Tuning a minibinder against a phospholipase B-like protein

The target is a phospholipase B-like protein from Strongyloidea.

Target sequence: MLATWLASVLLITGLVSTTSEGKDERYTYSQMCIVERKLTVLHGFDCREQVAVAKWRNSVNASGWTFLEVETQSKYEPELQAYAAGVLSREVLHYHIQNTAEDYCKNFTQYCKRMNEFVGQNQDYIKEKLASTPRDDTYWSAVNRTYHQLTGLIDGYENRSITPGITYEMHPIL

Starting binder sequence: RLILFSDDLSEPERLFLLRFALIFALLLAFNSNDGGTTRYRIFVKQRFRKNGGKGHYSLVIIAISETPDGEPKVFVLKISS

Structure prediction before any mutation:
């Protein structure tokens, strides 16, 4: 019967519509604030000194996508902005690492050892260049900023305590 | 705009990039802006196929960095086995 066929088509179409795109608007929202000189994560409360805000959702099982959006305030130091981004994106970073950890270095331990040594040697070289280069050098200033941003991002992901306005030493990459 | 593909990399190089891909995408988004980043959006697609112990992976990261005065900057990282 035509009515039965139409009902079956509408049911299937309705199931497809409700299983993926229409349900994924439920984002987790968070922000990082400075409250009494402390970095604090807030969920939906007003923030006078907002360093960053983020929203994310994990749709890996439904669509294969994870969505992350971060906005940081440019008036703060780049390292602090990166720290806030690391804190607010921690769950997305964690799931990414967890989803890839079983294959990392599994059969390539000597390669990974050499890679870590190579990275360490490059960081040592950069430290030496930064110590001997004028602070107004545009190239090495950009390199310095990049490594402090990386340090901030890793410290945020690892949930290390930092003080706003303090610049920390370059984080070793392992 | 920067687009990276893993086709010319050995397997351990691809696995190294895979582990740190999201961190590097965030870092590149920060470094794309002269006055600091006001917004960036990261889209991550992960696909891992496990087939009787034979893994296949595919990762696409799309990072979009915005500044107040400039065109959006787009970074694409694609890793597959």
């Amino acid at each position: 019967m035509l009515a039965t066929w139409l009902a079956s088509v509408l049911l299937i179409t309705g199931l497809v519509s409700t299983t993926s795109e229409g349900k994924d608007e439920r984002y987790t929202y968070s922000q990082m604030c400075i409250v009494e000189r402390k970095l604090t994560v807030l969920h939906g409360f007003d923030c006078r000194e907002q360093v960053a805000v983020a929203k994310w959702r994990n749709s890996v099982n439904a669509s294969g996508w994870t969505f992350l959006e971060v906005e940081t305030q440019s008036k703060y130091e780049p390292e602090l902005q990166a720290y806030a981004a690391g804190v607010l994106s921690r769950e997305v970073l964690h799931y990414h690492i967890q989803n890839t950890a079983e294959d990392y270095c599994k059969n390539f331990t000597q390669y990974c050892k050499r890679m870590n040594e190579f990275v360490g040697q490059n960081q040592d070289y950069i430290k030496e260049k930064l110590a001997s280069t004028p602070r107004d050098d545009t190239y090495w200033s950009a390199v310095n900023r990049t490594y402090h941003q990386l340090t901030g991002l890793i410290d945020g992901y690892e949930n290390r305590s930092i003080t706003p306005g303090i610049t920390y030493e370059m984080h070793p990459i392992l | 705009r920067l687009i990276l593909f893993s086709d010319d990399l050995s397997e351990p190089e691809r696995l190294f990039l895979l582990r740190f891909a999201l961190i590097f995408a965030l870092l590149l988004a920060f470094n794309s802006n002269d006055g600091g980043t006001t917004r960036y959006r990261i889209f991550v697609k992960q696909r891992f196929r496990k087939n009787g112990g034979k893994g296949h992976y595919s990762l696409v990261i799309i990072a979009i960095s915005e500044t107040p005065d400039g065109e959006p900057k787009v970074f694409v990282l694609k890793i597959s086995s």

All structures and binding effects here are computed, and it would take experiments to confirm them.

What happens when the binder takes Val44Thr and Lys45Arg? Predicted binding improves, and this becomes the running best. Both sit on the binder's second strand, which pairs with a target strand. Thr44 keeps valine's backbone hydrogen bonding to the target's Thr66, while Arg45 rests against the target's Trp65 without lysine's additional contact with Gly64. The binder's Thr37 also gains a hydrogen bond to the target's Ser74. Threonine suits strands and arginine stacks well on aromatic rings, so either could be helping.

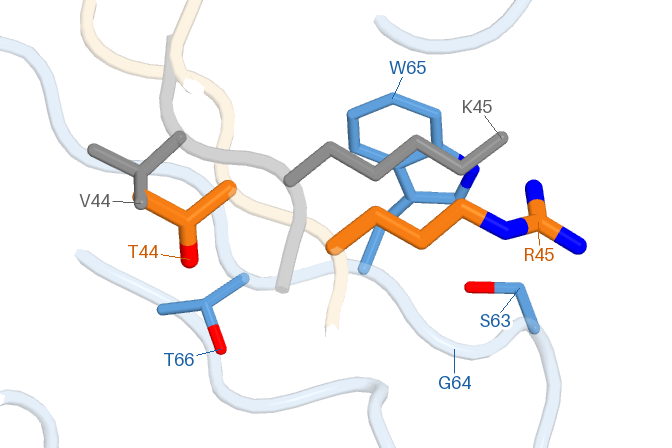
Lys45Arg and Val44Thr beside the target's Gly64, Trp65 and Thr66, with old side chains gray, new ones orange and target residues blue. Throughout, dashed lines are the polar contacts of just the one model drawn; the text counts only contacts that most of the models share.

How do Ile23Trp and Gly36Leu fare? The variant underperforms in silico and is dropped. In the binder's helix, Ile23 only grazes the target's Leu93, Leu150 and Leu153, while Gly36, in a loop, brushes the target's Ser74 and Gln81. The variant has no reliable placement on the target, so its contacts are unknown. Tryptophan may be too bulky, or the loop may need glycine's flexibility.

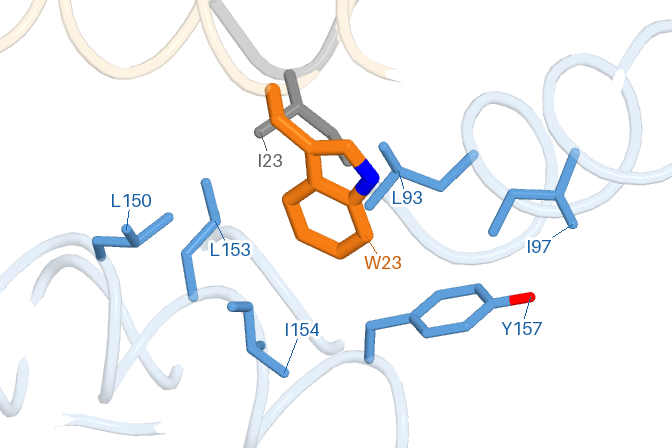
Ile23Trp near the target's Leu93, Leu150 and Leu153.

What about Ile3Leu, Arg19Tyr, Thr37Pro and Val74Asp together? Predicted binding is greatly reduced, and the running best stands. The binder's Arg19 lies against the target's Tyr104, and its Thr37 touches the target's Glu71 as well as bonding to Ser74. Binder positions 3 and 74 make no lasting contact. Proline stiffens a loop and cannot donate a hydrogen bond, but with no dependable model of the complex, any of these changes could be responsible.

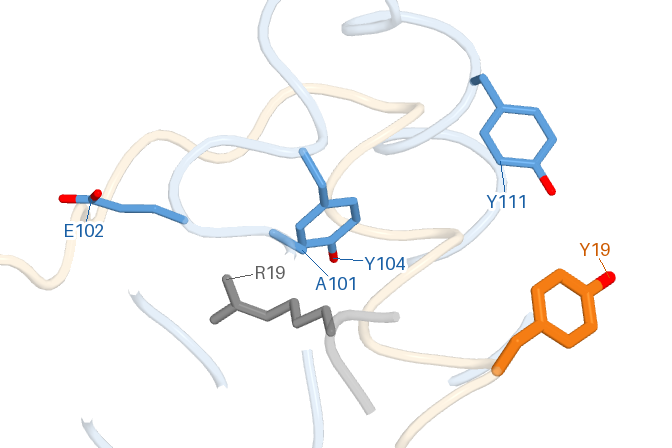
Arg19Tyr, overlaid on the earlier design's pose, near the target's Glu102, Tyr104 and Tyr111.

Where do Phe20Tyr and Ile42Arg lead? This step underperforms badly in silico, with no convincing bound arrangement, and is set aside. The binder's Phe20 touches the target's Leu174 from the helix. Its Ile42 pairs with the target's Leu68 through the backbone and also presses against it. Putting a charge next to that leucine plausibly spoils a hydrophobic contact, though the tyrosine may contribute.

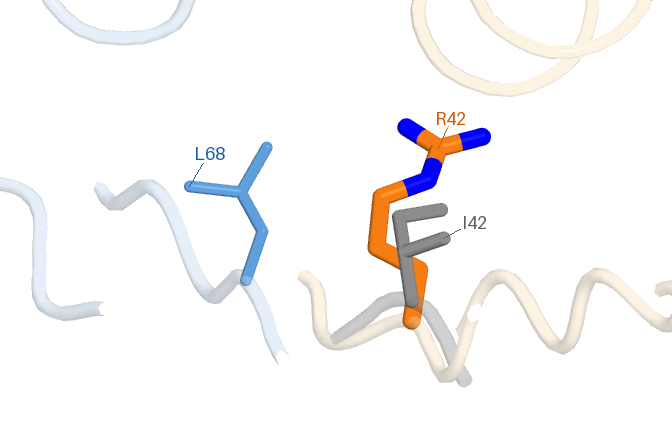
Ile42Arg beside the target's Leu68.

What do Glu11Ile and Val76Ala do? They reduce predicted binding and are not kept. Glu11, at the start of the binder's helix, leans on the target's Phe108, and Val76, on its fourth strand, just reaches the target's Trp5. Isoleucine might seem a natural partner for an aromatic ring, but the variant's position is uncertain and the old contacts do not explain the loss.

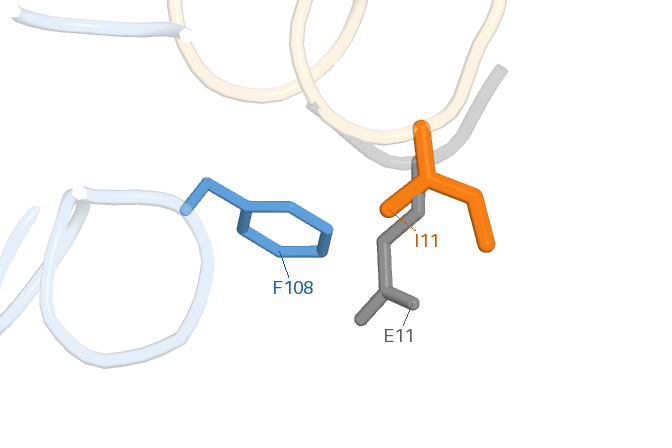
Glu11Ile next to the target's Phe108.

How does the binder respond to Thr37Tyr and Val74Glu? Predicted binding falls sharply, with no trustworthy pose, so nothing carries forward. Tyrosine puts a large ring where the binder's small Thr37 meets the target's Glu71 and Ser74, and it may not fit there. Binder position 74 has no regular target partner, and its effect cannot be separated.

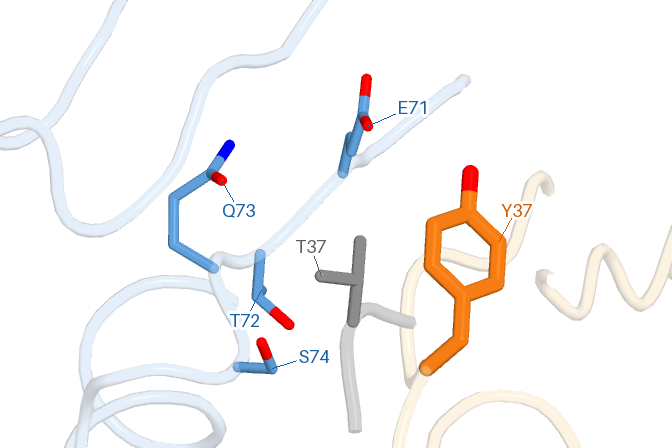
Thr37Tyr, superimposed on the earlier pose, alongside the target's Glu71 to Ser74.

And Leu26Gln, Thr37Ser and Val74Glu? The combination underperforms by a wide margin in silico and is discarded. The binder's helical Leu26 nestles against the target's Leu93 and Leu153, while serine preserves the hydroxyl at binder position 37. No reliable complex emerges, but a polar amide against two leucines is a reasonable suspect.

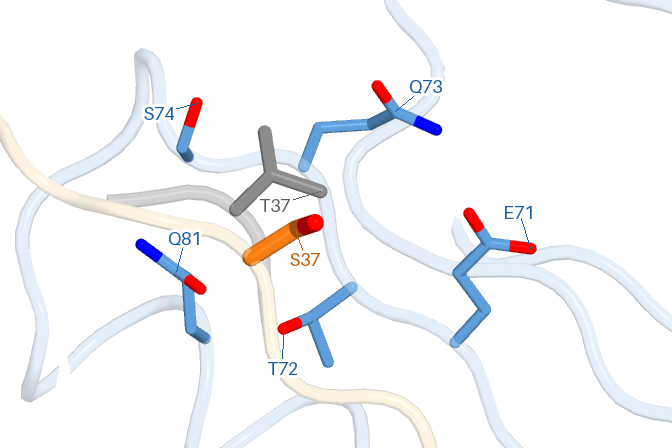
Thr37Ser near the target's Glu71, Ser74 and Gln81.

What comes of Ile3Leu with Leu59Ile? Predicted binding is reduced, leaving the running best in place. Ile3, on the binder's first strand, makes no consistent target contact, whereas Leu59, on the third, rests on the target's His96. Moving a side chain's branch point could disturb that fit or the binder's own core, though the variant's placement is too uncertain to tell.

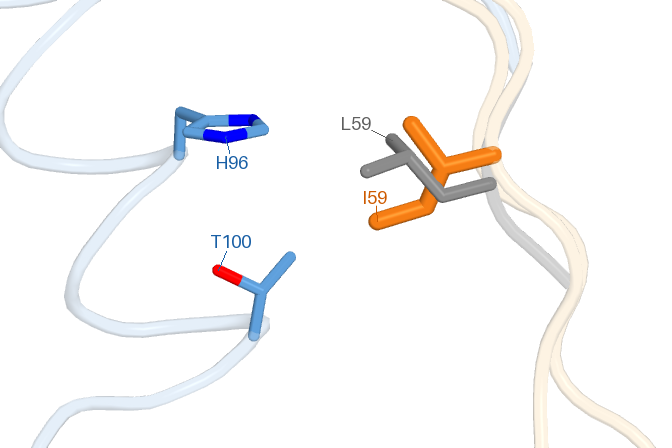
Leu59Ile beside the target's His96 and Thr100.

How do Ile3Phe, Thr38Ser and Val74Glu compare with the running best? They underperform in silico and are left behind. Of these binder positions, only 38 holds the target steadily, through backbone hydrogen bonding with Thr72. Serine could make the same bonds, so the contacts offer no clear reason why this variant lacks a settled pose.

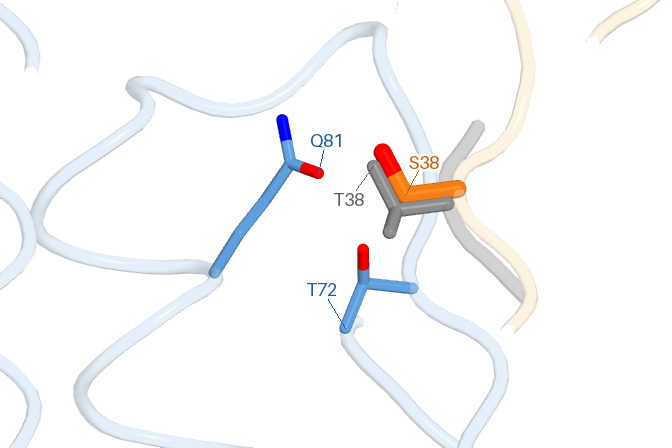
Thr38Ser near the target's Thr72 and Gln81.

What follows from Glu11Asp and Ile42Lys? Predicted binding is much reduced, no credible complex forms, and the pair is dropped. Aspartate shortens the binder side chain that reaches the target's Phe108, and lysine again brings a charge to the target's Leu68. Both charged replacements of the binder's Ile42 accompany large predicted losses, suggesting a need for hydrophobicity, although neither is tested alone.

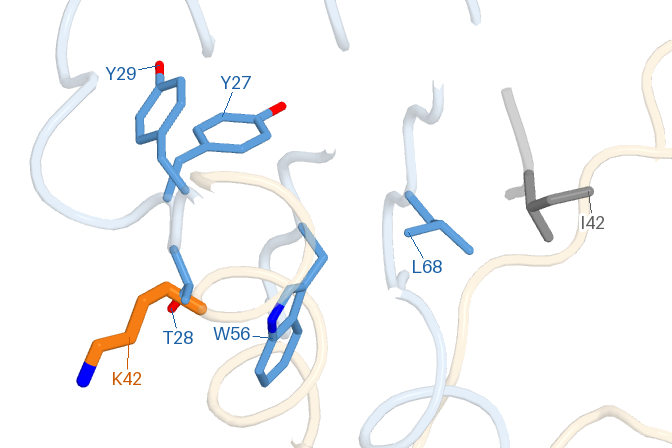
Ile42Lys, laid onto the earlier pose, near the target's Tyr29, Trp56 and Leu68.

What is the effect of Glu13Ile, Leu26Trp, Asn31Phe and Ile64Met? The set underperforms in silico, without a dependable pose, and is not retained. The binder's Glu13 skims the target's Tyr111, and its Ile64 has no stable target contact. Phenylalanine cannot reproduce the hydrogen bond from the binder's Asn31 to the target's Thr146, and tryptophan may crowd the target leucines that Leu26 touches.

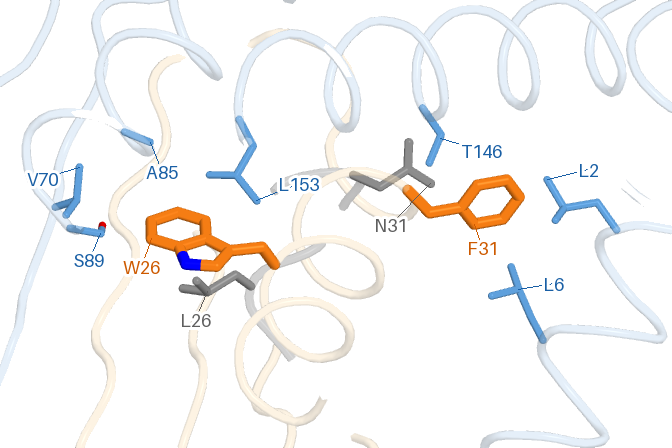
Asn31Phe and Leu26Trp near the target's Ala85, Thr146 and Leu153.

How about Phe20Tyr, Tyr40His, Phe43Met and Leu59Met? Predicted binding declines, and the running best stays. On the pairing strand, the binder's Tyr40 bonds to and covers the target's Val70, while its Phe43 lies against the target's Trp65 and Phe67. Shrinking or removing those rings may weaken the packing. However, the contacts with the target's Leu174 and His96 could also be affected, and the variant cannot be placed reliably.

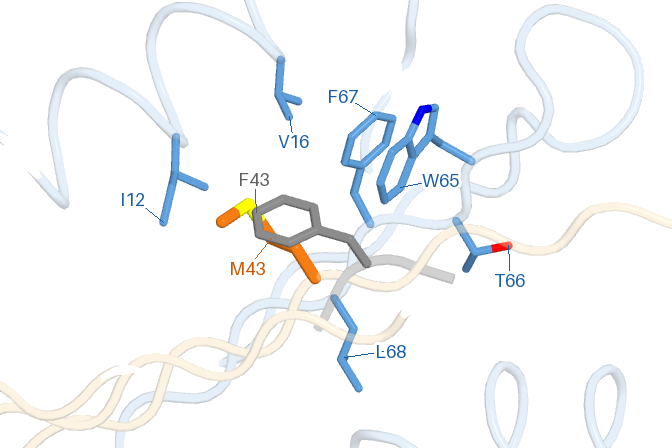
Phe43Met beside the target's Trp65 and Phe67.

What do Phe20Asn, Gln46Tyr and Val74Glu produce? This step outperforms the running best in silico and replaces it. The binder's Gln46 offered a hydrogen bond to the target's Asn99. Tyr46 instead sits against the target's Val60, His96, Asn99 and Thr100, hydrogen bonds to His96 and pairs with the backbone of Gly64. A ring tipped with a hydroxyl seems well suited to this partly polar site, though its share of the gain is not isolated.

Meanwhile, the binder's Asn20 gives up the target's Leu174, and Glu74 makes no lasting contact. The helix contacts shift, with Leu26 leaving the target's Leu93 and Phe30 trading the target's Gln81 for Leu153, and Thr37 loses its bond to the target's Ser74. Val74Glu, present in several losing steps, is evidently tolerable in this combination.

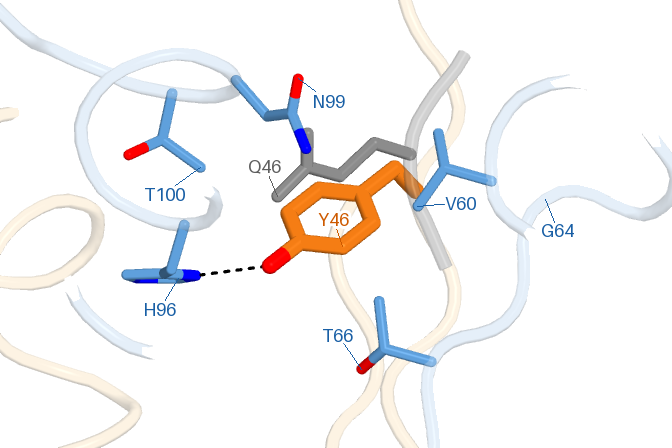
Gln46Tyr among the target's Val60, His96, Asn99 and Thr100.

Where do Ile3Phe, Leu18Lys, Thr37Ser and Thr38Ala take the design? Predicted binding is improved, and all are carried forward. The binder's Ser37 hydrogen bonds to the target's Ser74, including its backbone, where Thr37 had been touching only Glu71. Ala38 keeps the backbone pairing with the target's Thr72. Lys18 retains a backbone bond to the target's His96 but loses leucine's contact with Thr100, and Phe3 has no steady target partner. Nearby, the binder's Gly35 gains a backbone bond to the target's Gln81. Smaller side chains may let this loop settle closer, but no single change can claim the credit.

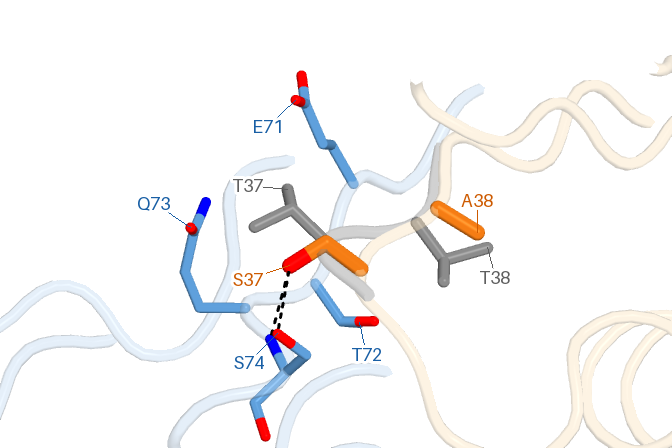
Thr37Ser and Thr38Ala along the target's Glu71 to Ser74.

What happens with Arg1Pro and Phe24Ile? The variant outperforms in silico and becomes the running best. Neither binder position contacts the target consistently, before or after. Elsewhere, the binder's Asn31 gains a hydrogen bond to the target's Arg145, while its Leu15 leaves the target's Phe108 and its Arg39 loses a salt bridge to the target's Glu69. These mixed shifts do not explain the gain, which may be indirect.

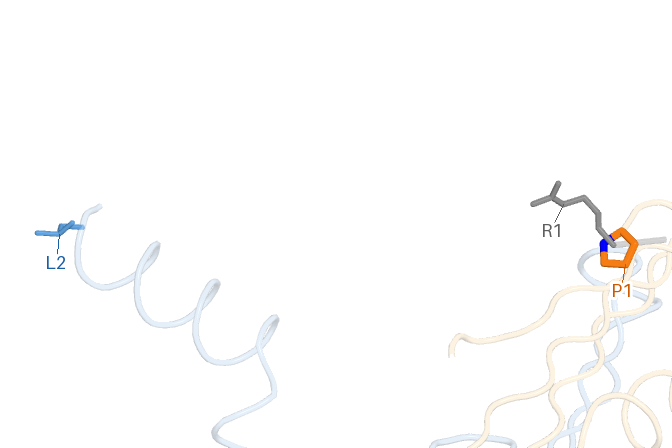
Arg1Pro near the target's Leu2.

And what of Leu26Gln, Tyr57Lys and Ser65Ala? Predicted binding drops steeply, with no secure pose, so the running best is kept. The binder's Leu26 touches the target's Leu153, and its Tyr57 both lies on the target's Thr100 and hydrogen bonds to that residue's backbone. Its Ser65 has no regular contact. Losing the tyrosine could matter, and Leu26Gln again accompanies a large predicted loss, consistent with a preference for leucine there.

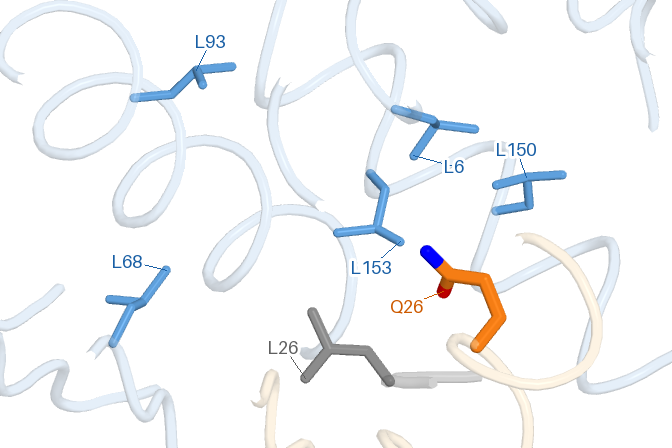
Leu26Gln near the target's Leu93, Leu150 and Leu153.

The best design overall is the one completed by Arg1Pro and Phe24Ile. It far outperforms the start in silico, and its interface is predicted with confidence.

Final binder sequence: PLFLFSDDLSEPERLFLKRNALIIALLLAFNSNDGGSARYRIFTRYRFRKNGGKGHYSLVIIAISETPDGEPKEFVLKISS

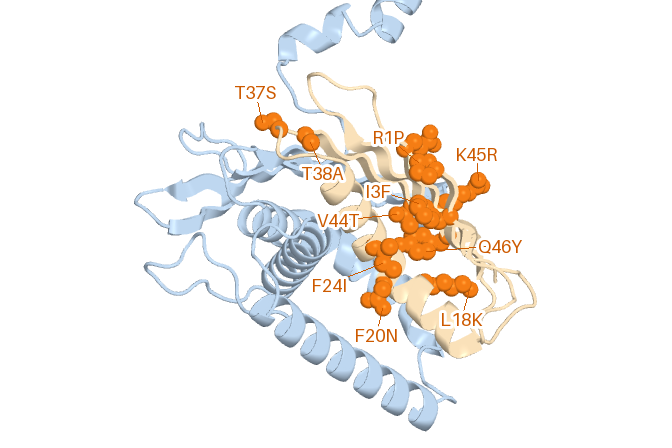
The whole final complex, with the target pale blue, the binder pale orange and side chains that differ from the start as orange spheres.

For this target, the predictions favor a binder strand, residues 38 to 46, paired with the target's stretch from Thr72 back to Gly64. They favor hydrophobic Ile42 against the target's Leu68, aromatic residues at binder positions 40 and 43, and small ones at 37 and 38. Binder tyrosines at 46 and 57 provide both packing and hydrogen bonds around the target's His96 and Thr100, with Leu59 also resting on His96.

Along the binder's helix, the models favor aliphatic residues at 22, 23, 26 and 27 against the target's Val92, Leu93, Leu150 and Leu153, with Phe30 on its Ala82 and Ala85. At one end, polar Asn31 bonds to the target's Arg145, Thr146 and Gln149, and at the other, binder residues 11 to 19 meet the target's Tyr104, Phe108 and Tyr111. The predictions argue against a charge at binder position 42, glutamine at 26, tryptophan at 23 or 26, and proline or tyrosine at 37, although each was tested only alongside other changes.